The target is a DUF2283 domain-containing protein from Actinomycetes, possibly a single domain of it.

Target sequence: MIISRVDHTCYAYPSQWDAWTTTGRYLYLRFRHGHGTVEDEGENLLAEFDTQDGAGAIDLPEFARRAGLILSPDLEL

Starting nanobody, numbered sequentially rather than by an antibody scheme: QVQLQESGGGLVQPGGSLRLSCAASGLTARPLGWSWYRQAPGKERELVATTGRYADDTQYADSVKGRFTISRDNAKNTVSLQMNSLKPEDTAVYYCNLRGIGSSILYEYWGQGTQVTVSS

Predicted starting complex, target first:
Amino acid sequence: MIISRVDHTCYAYPSQWDAWTTTGRYLYLRFRHGHGTVEDEGENLLAEFDTQDGAGAIDLPEFARRAGLILSPDLEL
Amino acid sequence: QVQLQESGGGLVQPGGSLRLSCAASGLTARPLGWSWYRQAPGKERELVATTGRYADDTQYADSVKGRFTISRDNAKNTVSLQMNSLKPEDTAVYYCNLRGIGSSILYEYWGQGTQVTVSS
């Protein structure tokens, strides 16, 4: 999946993003305690990973790499 | 049209407790997270407590941690804030906030606020 838009709109959760694909599909990106998930609007799990280090935060490029997401070159990080 | 309505505010002595409630009406979006914010006179609005897509995914401002508890009931479209061991510094207008998703569109809703006054 190619991500064409990302918002970081929940400041209490530094590694959480609202994302949209090039087809306009909403994705919920969440990382907590080394565990990352990608869910759709309906809460279906689409991807999952673990960094094995219990990390509290991850940046979006590393999240995308581990989740198998491609970030559009037009994204503002 | 979506409306958030807060209730449960009031005047309380230091050390007392209050429970705030917030109910959404007309909601068709799927909830992504509920939050409580507060604003004291002459201060910026600050986040007090939030819960994400999952009820156990909660965060609190350091100033309220251990004293306040957020809980939600997505089936009833409600969120609550249990406030214990209240201090004069907790005096503020408290606002309910809801983020939702529907047809890949983000929505954000705010209540009108409820006053909490802790007399010293």

All structures and effects here come from a prediction model, not from measurement, and real binding may differ.

The first candidate changes Gly102 to Asn in the binder's CDR3, and predicted binding stays about level. Glycine only grazes the target's Glu41, and asparagine does no more, so we keep the starting nanobody as the working design.

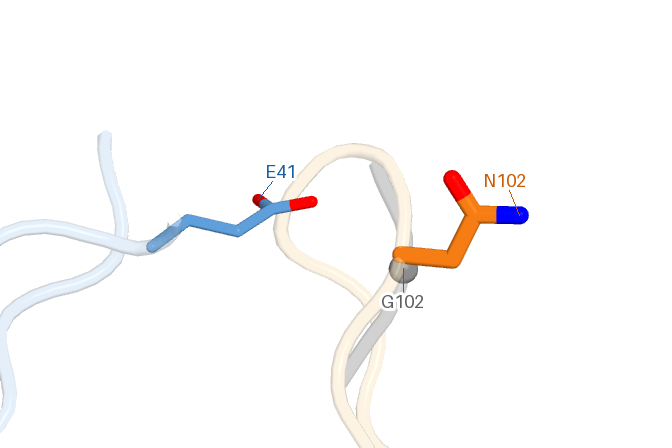
Gly102 to Asn beside the target's Glu41, with the old side chain gray, the new one orange and target residues blue. The close-ups each come from a single predicted structure, whose polar contacts are dashed; the text follows the consensus of the predictions, so the two can differ.

Nearby in CDR3, Leu106 to Ile is predicted to leave binding much as it is. Both side chains rest against the target's Asp18 and Trp20, as suits hydrophobic residues of equal size. Leucine stays.

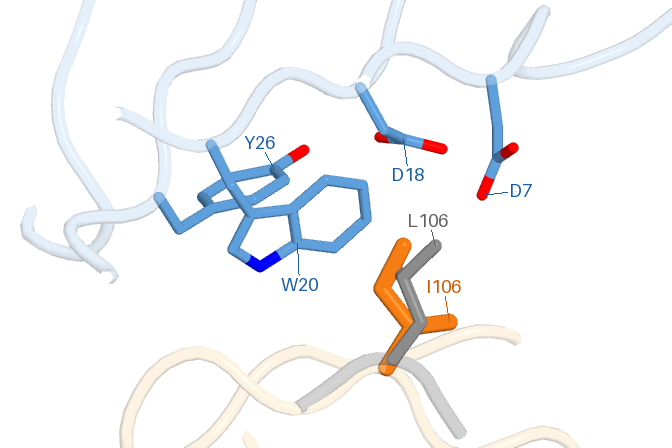
Leu106 to Ile, with the target's Asp18 and Trp20.

Moving to CDR2, Asp57 to Asn is predicted to weaken binding. Aspartate forms salt bridges with the target's Arg30 and Arg32, and its backbone hydrogen-bonds to the target's Tyr13. Asparagine loses these, finding hydrogen bonds to the target's Gln16, Tyr28 and Arg30 instead. Neutral bonds seem a poor trade for a negative charge beside arginines.

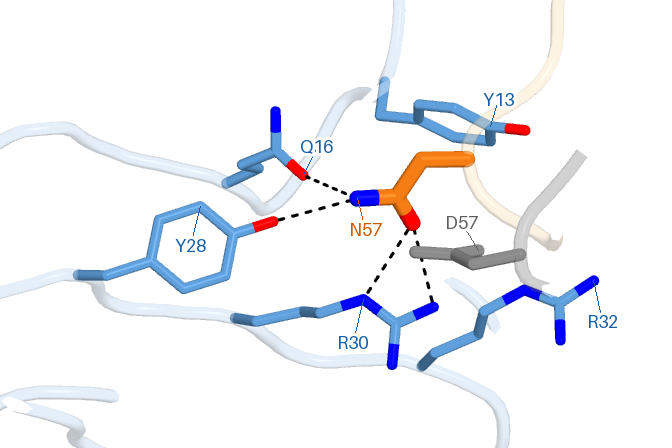
Asp57 to Asn among the target's Tyr13, Gln16, Tyr28, Arg30 and Arg32.

The next candidate combines Arg53 to Tyr and Asp57 to Met in CDR2 with Ser104 to Ile in CDR3. It is far less likely to bind, by the model, which cannot place it reliably. Gone are Asp57's charge, Arg53's salt bridge to the target's Glu39, and the hydroxyl of Ser104, a residue that hydrogen-bonds to the target backbone at Gly24 and Tyr26. Any of these losses could matter.

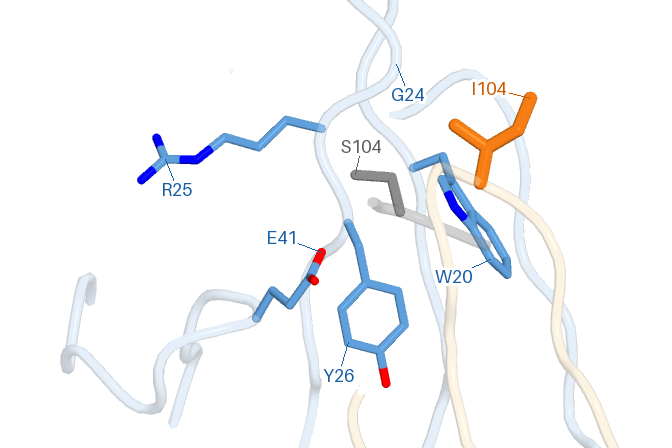
Ser104 to Ile, overlaid on the earlier design's pose, near the target's Trp20, Gly24, Tyr26 and Glu41.

Leu106 to Trp is predicted to diminish binding. The larger ring still lies against the target's Asp18 and Trp20 and even hydrogen-bonds to Asp18, but the binder's Arg99 loses its salt bridge to that same aspartate. The new bond may come at the expense of a better one.

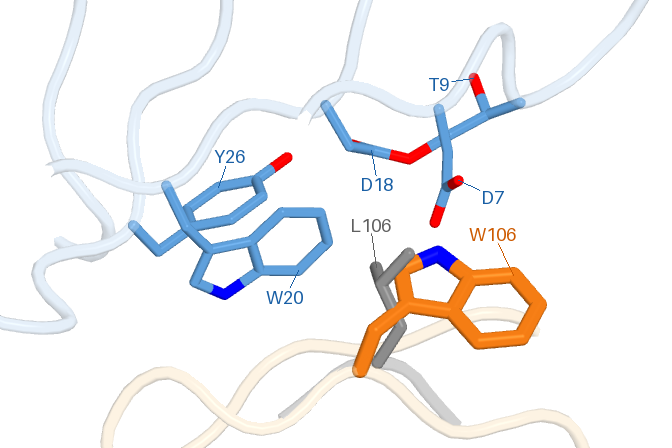
Leu106 to Trp, with the target's Asp18 and Trp20.

Now take Tyr54 to Glu in CDR2, with Ser104 to Leu and Leu106 to Val. The model predicts much weaker binding and offers no dependable complex. Tyr54 lies against the target's Arg30 and hydrogen-bonds to its Glu39, which a glutamate might repel. Position 104 also gains bulk, so the cause remains open.

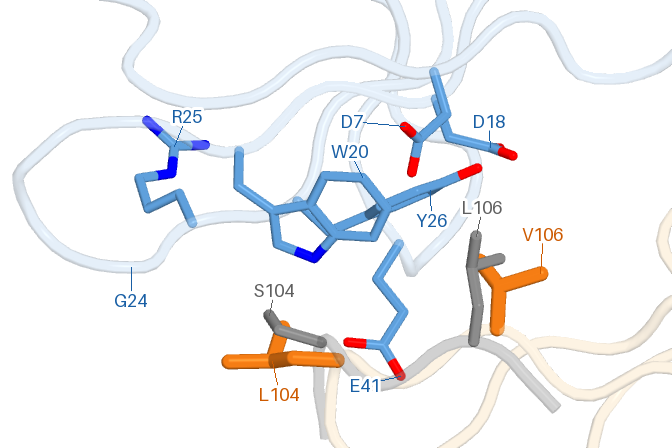
Ser104 to Leu and Leu106 to Val, near the target's Asp18, Trp20, Tyr26 and Glu41.

Changing the binder's Arg30 to Asn in CDR1, along with Ser104 to Val and Leu106 to Arg, is predicted to diminish binding sharply. Again the placement is uncertain. The original arginine bonds to the backbone of the target's Glu41 and pairs with Glu43, and asparagine has neither its reach nor its charge. The CDR3 changes may contribute too.

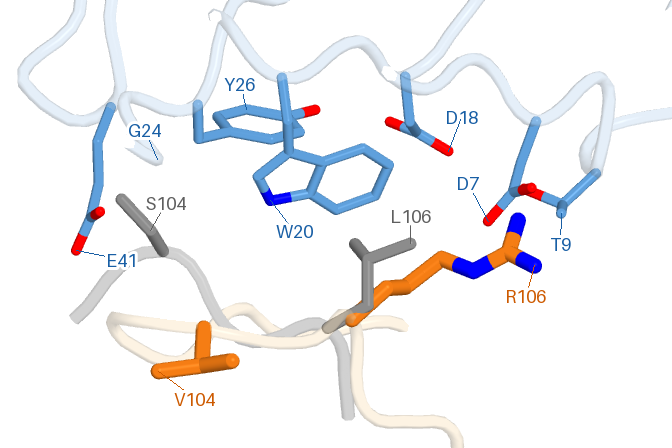
Ser104 to Val and Leu106 to Arg, overlaid on the earlier design's pose, near the target's Asp18, Trp20 and Tyr26.

Next come Leu32 to Met in CDR1, Asp56 to Pro in CDR2 and Gly102 to Ser in CDR3. Together they are predicted to strengthen binding. Leucine touches the target's Tyr26, while flexible methionine also reaches Tyr28. Proline meets the target's Arg32, where aspartate had no lasting contact, and serine still just brushes Glu41. The binder's framework residue Leu47 also engages the target's Tyr11, although Arg53 and Asp57 each give up a salt bridge. No single change can take the credit, and all three enter the working design.

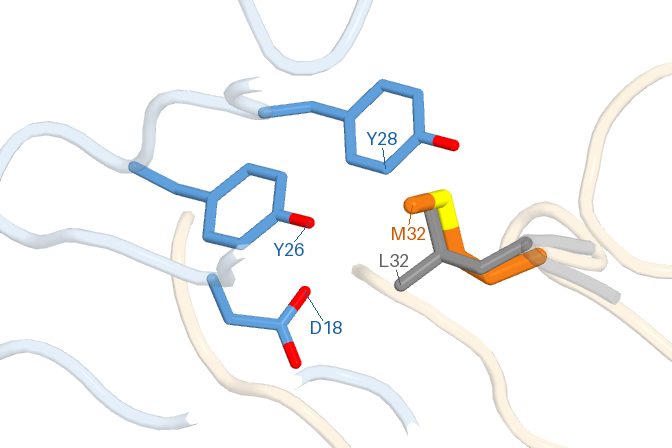
Leu32 to Met, with the target's Tyr26 and Tyr28.

On that background, Gly52 to Ser in CDR2 is predicted to boost binding. Either residue hydrogen-bonds through its backbone to the target's Tyr13, so the differences lie nearby. The binder's Thr50 gains a backbone bond to Tyr13, and Arg53 recovers its links to the target's Glu39 and Asp40 while losing its salt bridge to Glu43. Tyr54 and Pro56 shed some packing. Serine, less flexible than glycine, may steady the loop, and it joins the working design.

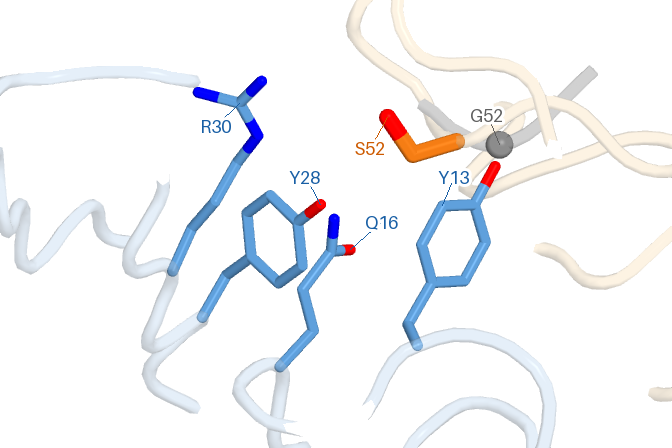
Gly52 to Ser near the target's Tyr13, Gln16, Tyr28 and Arg30.

With the binder's Arg30 changed to Ser, the candidate is much less likely to bind, by the model. Arginine spans the target's Glu41, Gly42 and Glu43, whereas serine keeps no stable contact. This isolated change suggests that the acidic loop needs a long, positive partner.

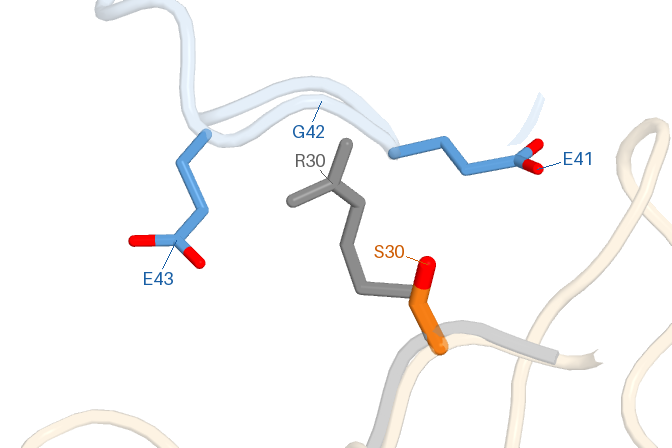
The binder's Arg30 to Ser, facing the target's Glu41, Gly42 and Glu43.

Pro56 to Ser, Asp57 to Gly and Ser104 to Ala are together predicted to weaken binding. Ser56 picks up hydrogen bonds to the target's Arg30 and Arg32, but Gly57 loses the salt bridge to that Arg30 and the bond to Gln16. Ala104 keeps its backbone bonds to the target's Trp20 and Glu41 but loses the bonds to Gly24 and Tyr26. The losses apparently outweigh the gains.

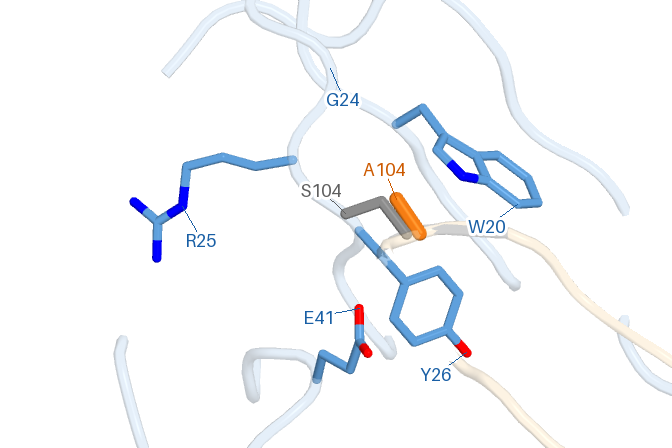
Ser104 to Ala, with the target's Trp20, Gly24, Tyr26 and Glu41.

For Tyr54 to Leu, the prediction is a steep fall in binding. Leucine still touches the target's Arg30, though the binder's Arg53 loses its bond to the backbone of the target's Glu41. An aromatic face may suit arginine better, but the contacts hardly explain so large an effect.

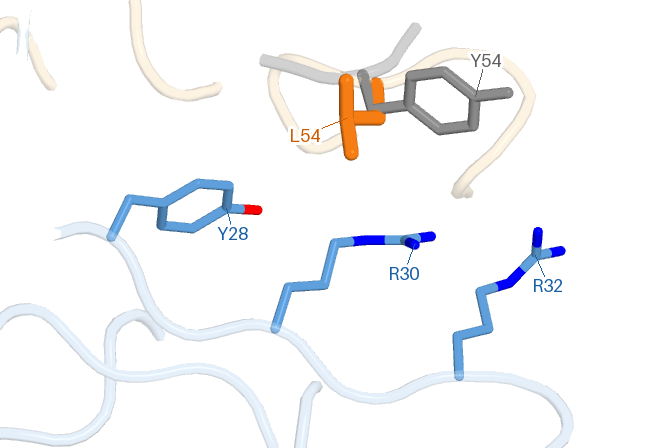
Tyr54 to Leu near the target's Tyr28, Arg30 and Arg32.

In CDR2, a candidate carrying Thr50 to Ser, Thr51 to Leu and Ser52 to Gly is predicted to bind far more weakly. All three positions let go of the target's Tyr13, and the binder's Gln59 slips off the target's Ala12. Glycine at 52 held Tyr13 in earlier designs, so that reversal alone probably isn't the whole story.

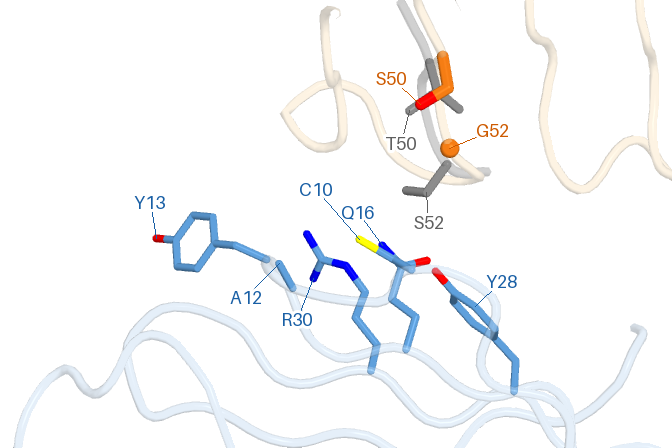
Thr50 to Ser and Ser52 to Gly, near the target's Ala12 and Tyr13.

Back in CDR1, Met32 to Trp is predicted to diminish binding greatly, leaving no trustworthy arrangement to inspect. Methionine fits against the target's Tyr26 and Tyr28, and a rigid double ring may be too bulky there.

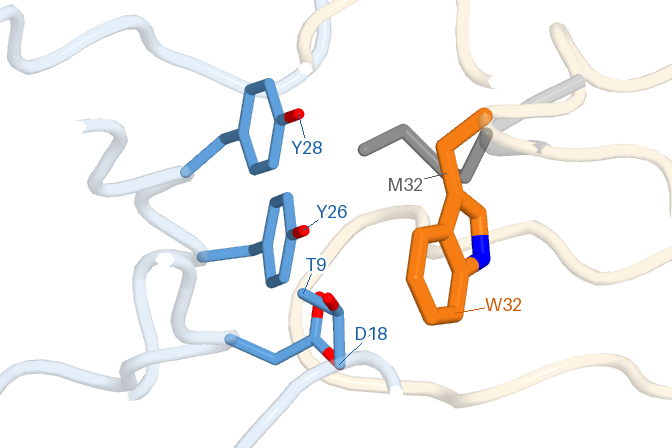
Met32 to Trp, overlaid on the earlier design's pose, with the target's Tyr26 and Tyr28.

Combining Ser52 to Phe, Asp57 to Glu and, in CDR3, Ile101 to Gly makes binding far less likely, by the model. With no reliable complex, we can only reason from the working design. Phenylalanine could crowd the target's Tyr13, glutamate holds its charge farther out, and glycine removes the side chain touching the target's Tyr26 and Glu41.

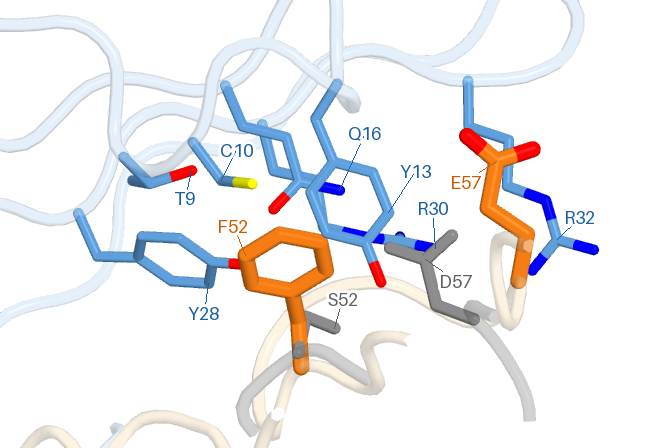
Asp57 to Glu and Ser52 to Phe, overlaid on the earlier design's pose, near the target's Tyr13, Gln16 and Arg30.

On its own, Leu106 to Val is predicted to weaken binding. Valine keeps leucine's contact with the target's Trp20 and adds Tyr26, while the binder's Asp57 loses its bond to the target's Gln16. A shorter side chain may shift how the nanobody sits, though the contacts give no clear answer.

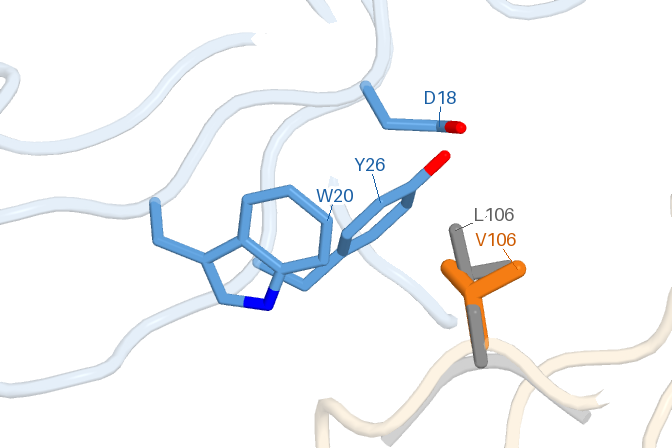
Leu106 to Val, with the target's Asp18, Trp20 and Tyr26.

Thr51 to Ser, Asp57 to Leu and Ser104 to Arg bring a large predicted loss of binding, with no credible placement. Thr51 only skims the target's Tyr13, so the likelier causes are the missing charge at 57 and a long side chain where Ser104 nestles against the target backbone.

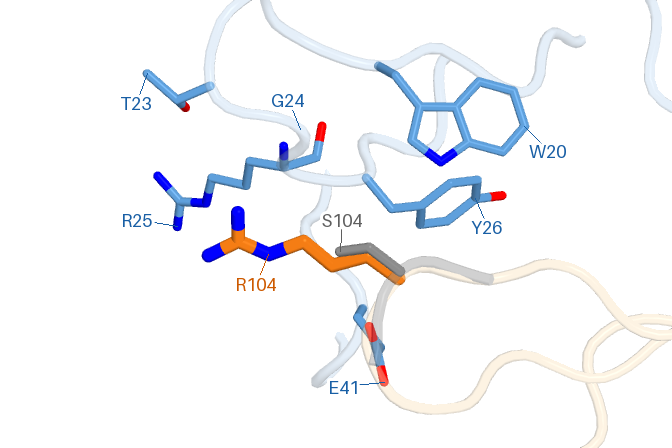
Ser104 to Arg, overlaid on the earlier design's pose, near the target's Trp20, Gly24, Tyr26 and Glu41.

In CDR3, Arg99 to Tyr is predicted to weaken binding severely, and the model cannot settle on a complex. Arginine touches the target's Thr9 and forms a salt bridge with Asp18. Tyrosine cannot supply that charge, which suggests the pairing is an anchor.

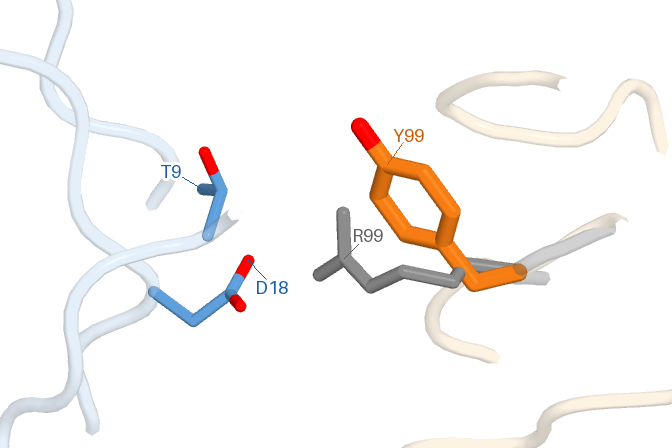
Arg99 to Tyr, overlaid on the earlier design's pose, with the target's Thr9 and Asp18.

With Arg53 to Val, Ile101 to Val and Ser104 to Ile, binding is much less likely, by the model, and the pose is again unresolved. Valine cannot reproduce Arg53's bonds to the target's Glu39, Asp40 and Glu41, while position 101 shrinks and 104 grows. Their effects cannot be separated.

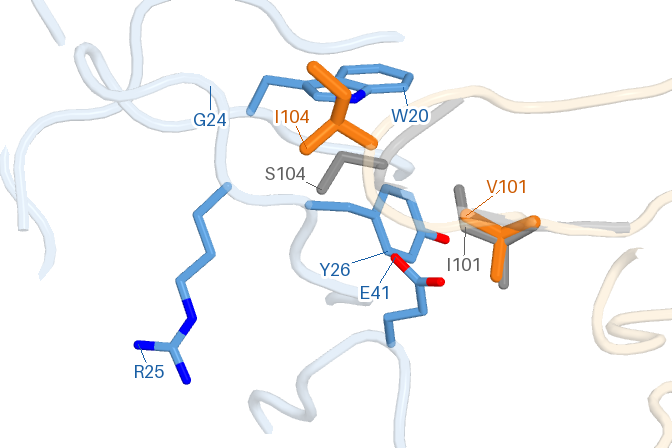
Ser104 to Ile and Ile101 to Val, overlaid on the earlier design's pose, near the target's Trp20, Tyr26 and Glu41.

The best design overall therefore carries Leu32 to Met, Gly52 to Ser, Asp56 to Pro and Gly102 to Ser. It is predicted to bind more strongly than the starting nanobody, with moderate confidence in its interface.

Final sequence: QVQLQESGGGLVQPGGSLRLSCAASGLTARPMGWSWYRQAPGKERELVATTSRYAPDTQYADSVKGRFTISRDNAKNTVSLQMNSLKPEDTAVYYCNLRGISSSILYEYWGQGTQVTVSS

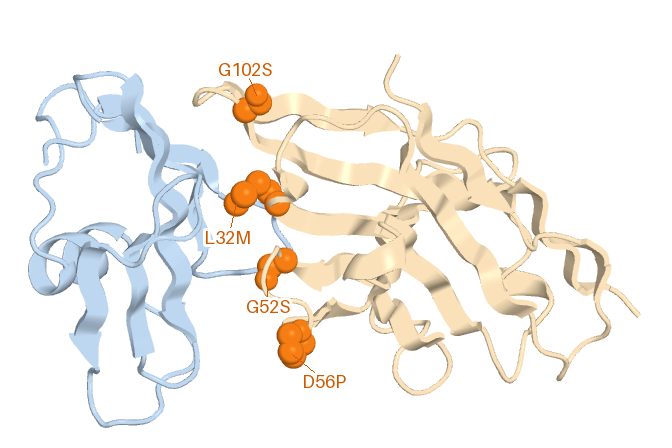
The final complex, with the target pale blue, the binder pale orange and side chains that differ from the start as orange spheres.

So what does this target want? The predictions favor matched charges: binder Arg30 and Arg53 at the acidic stretch from Glu39 to Glu43, binder Arg99 at Asp18, and binder Asp57 at the target's Arg30. Single changes support this for binder positions 30, 57 and 99, while the case for 53 rests on contacts and combined changes.

They also favor moderately sized hydrophobic side chains against the target's aromatics: methionine at 32 for Tyr26 and Tyr28, isoleucine at 101 for Tyr26, and leucine or isoleucine at 106 for Trp20. In CDR2, the preference is for Thr50 and Ser52 holding the target's Tyr13, and tyrosine at 54 against the target's Arg30. Position 104 appears to need a small residue, with serine's hydroxyl reaching the target backbone, although it was never changed alone. Position 102 looks tolerant.

By these predictions, the things to avoid are removing the paired charges, putting tryptophan at 32 or 106, shortening 106 to valine, replacing the ring at 54 with leucine, and probably adding bulk at 104.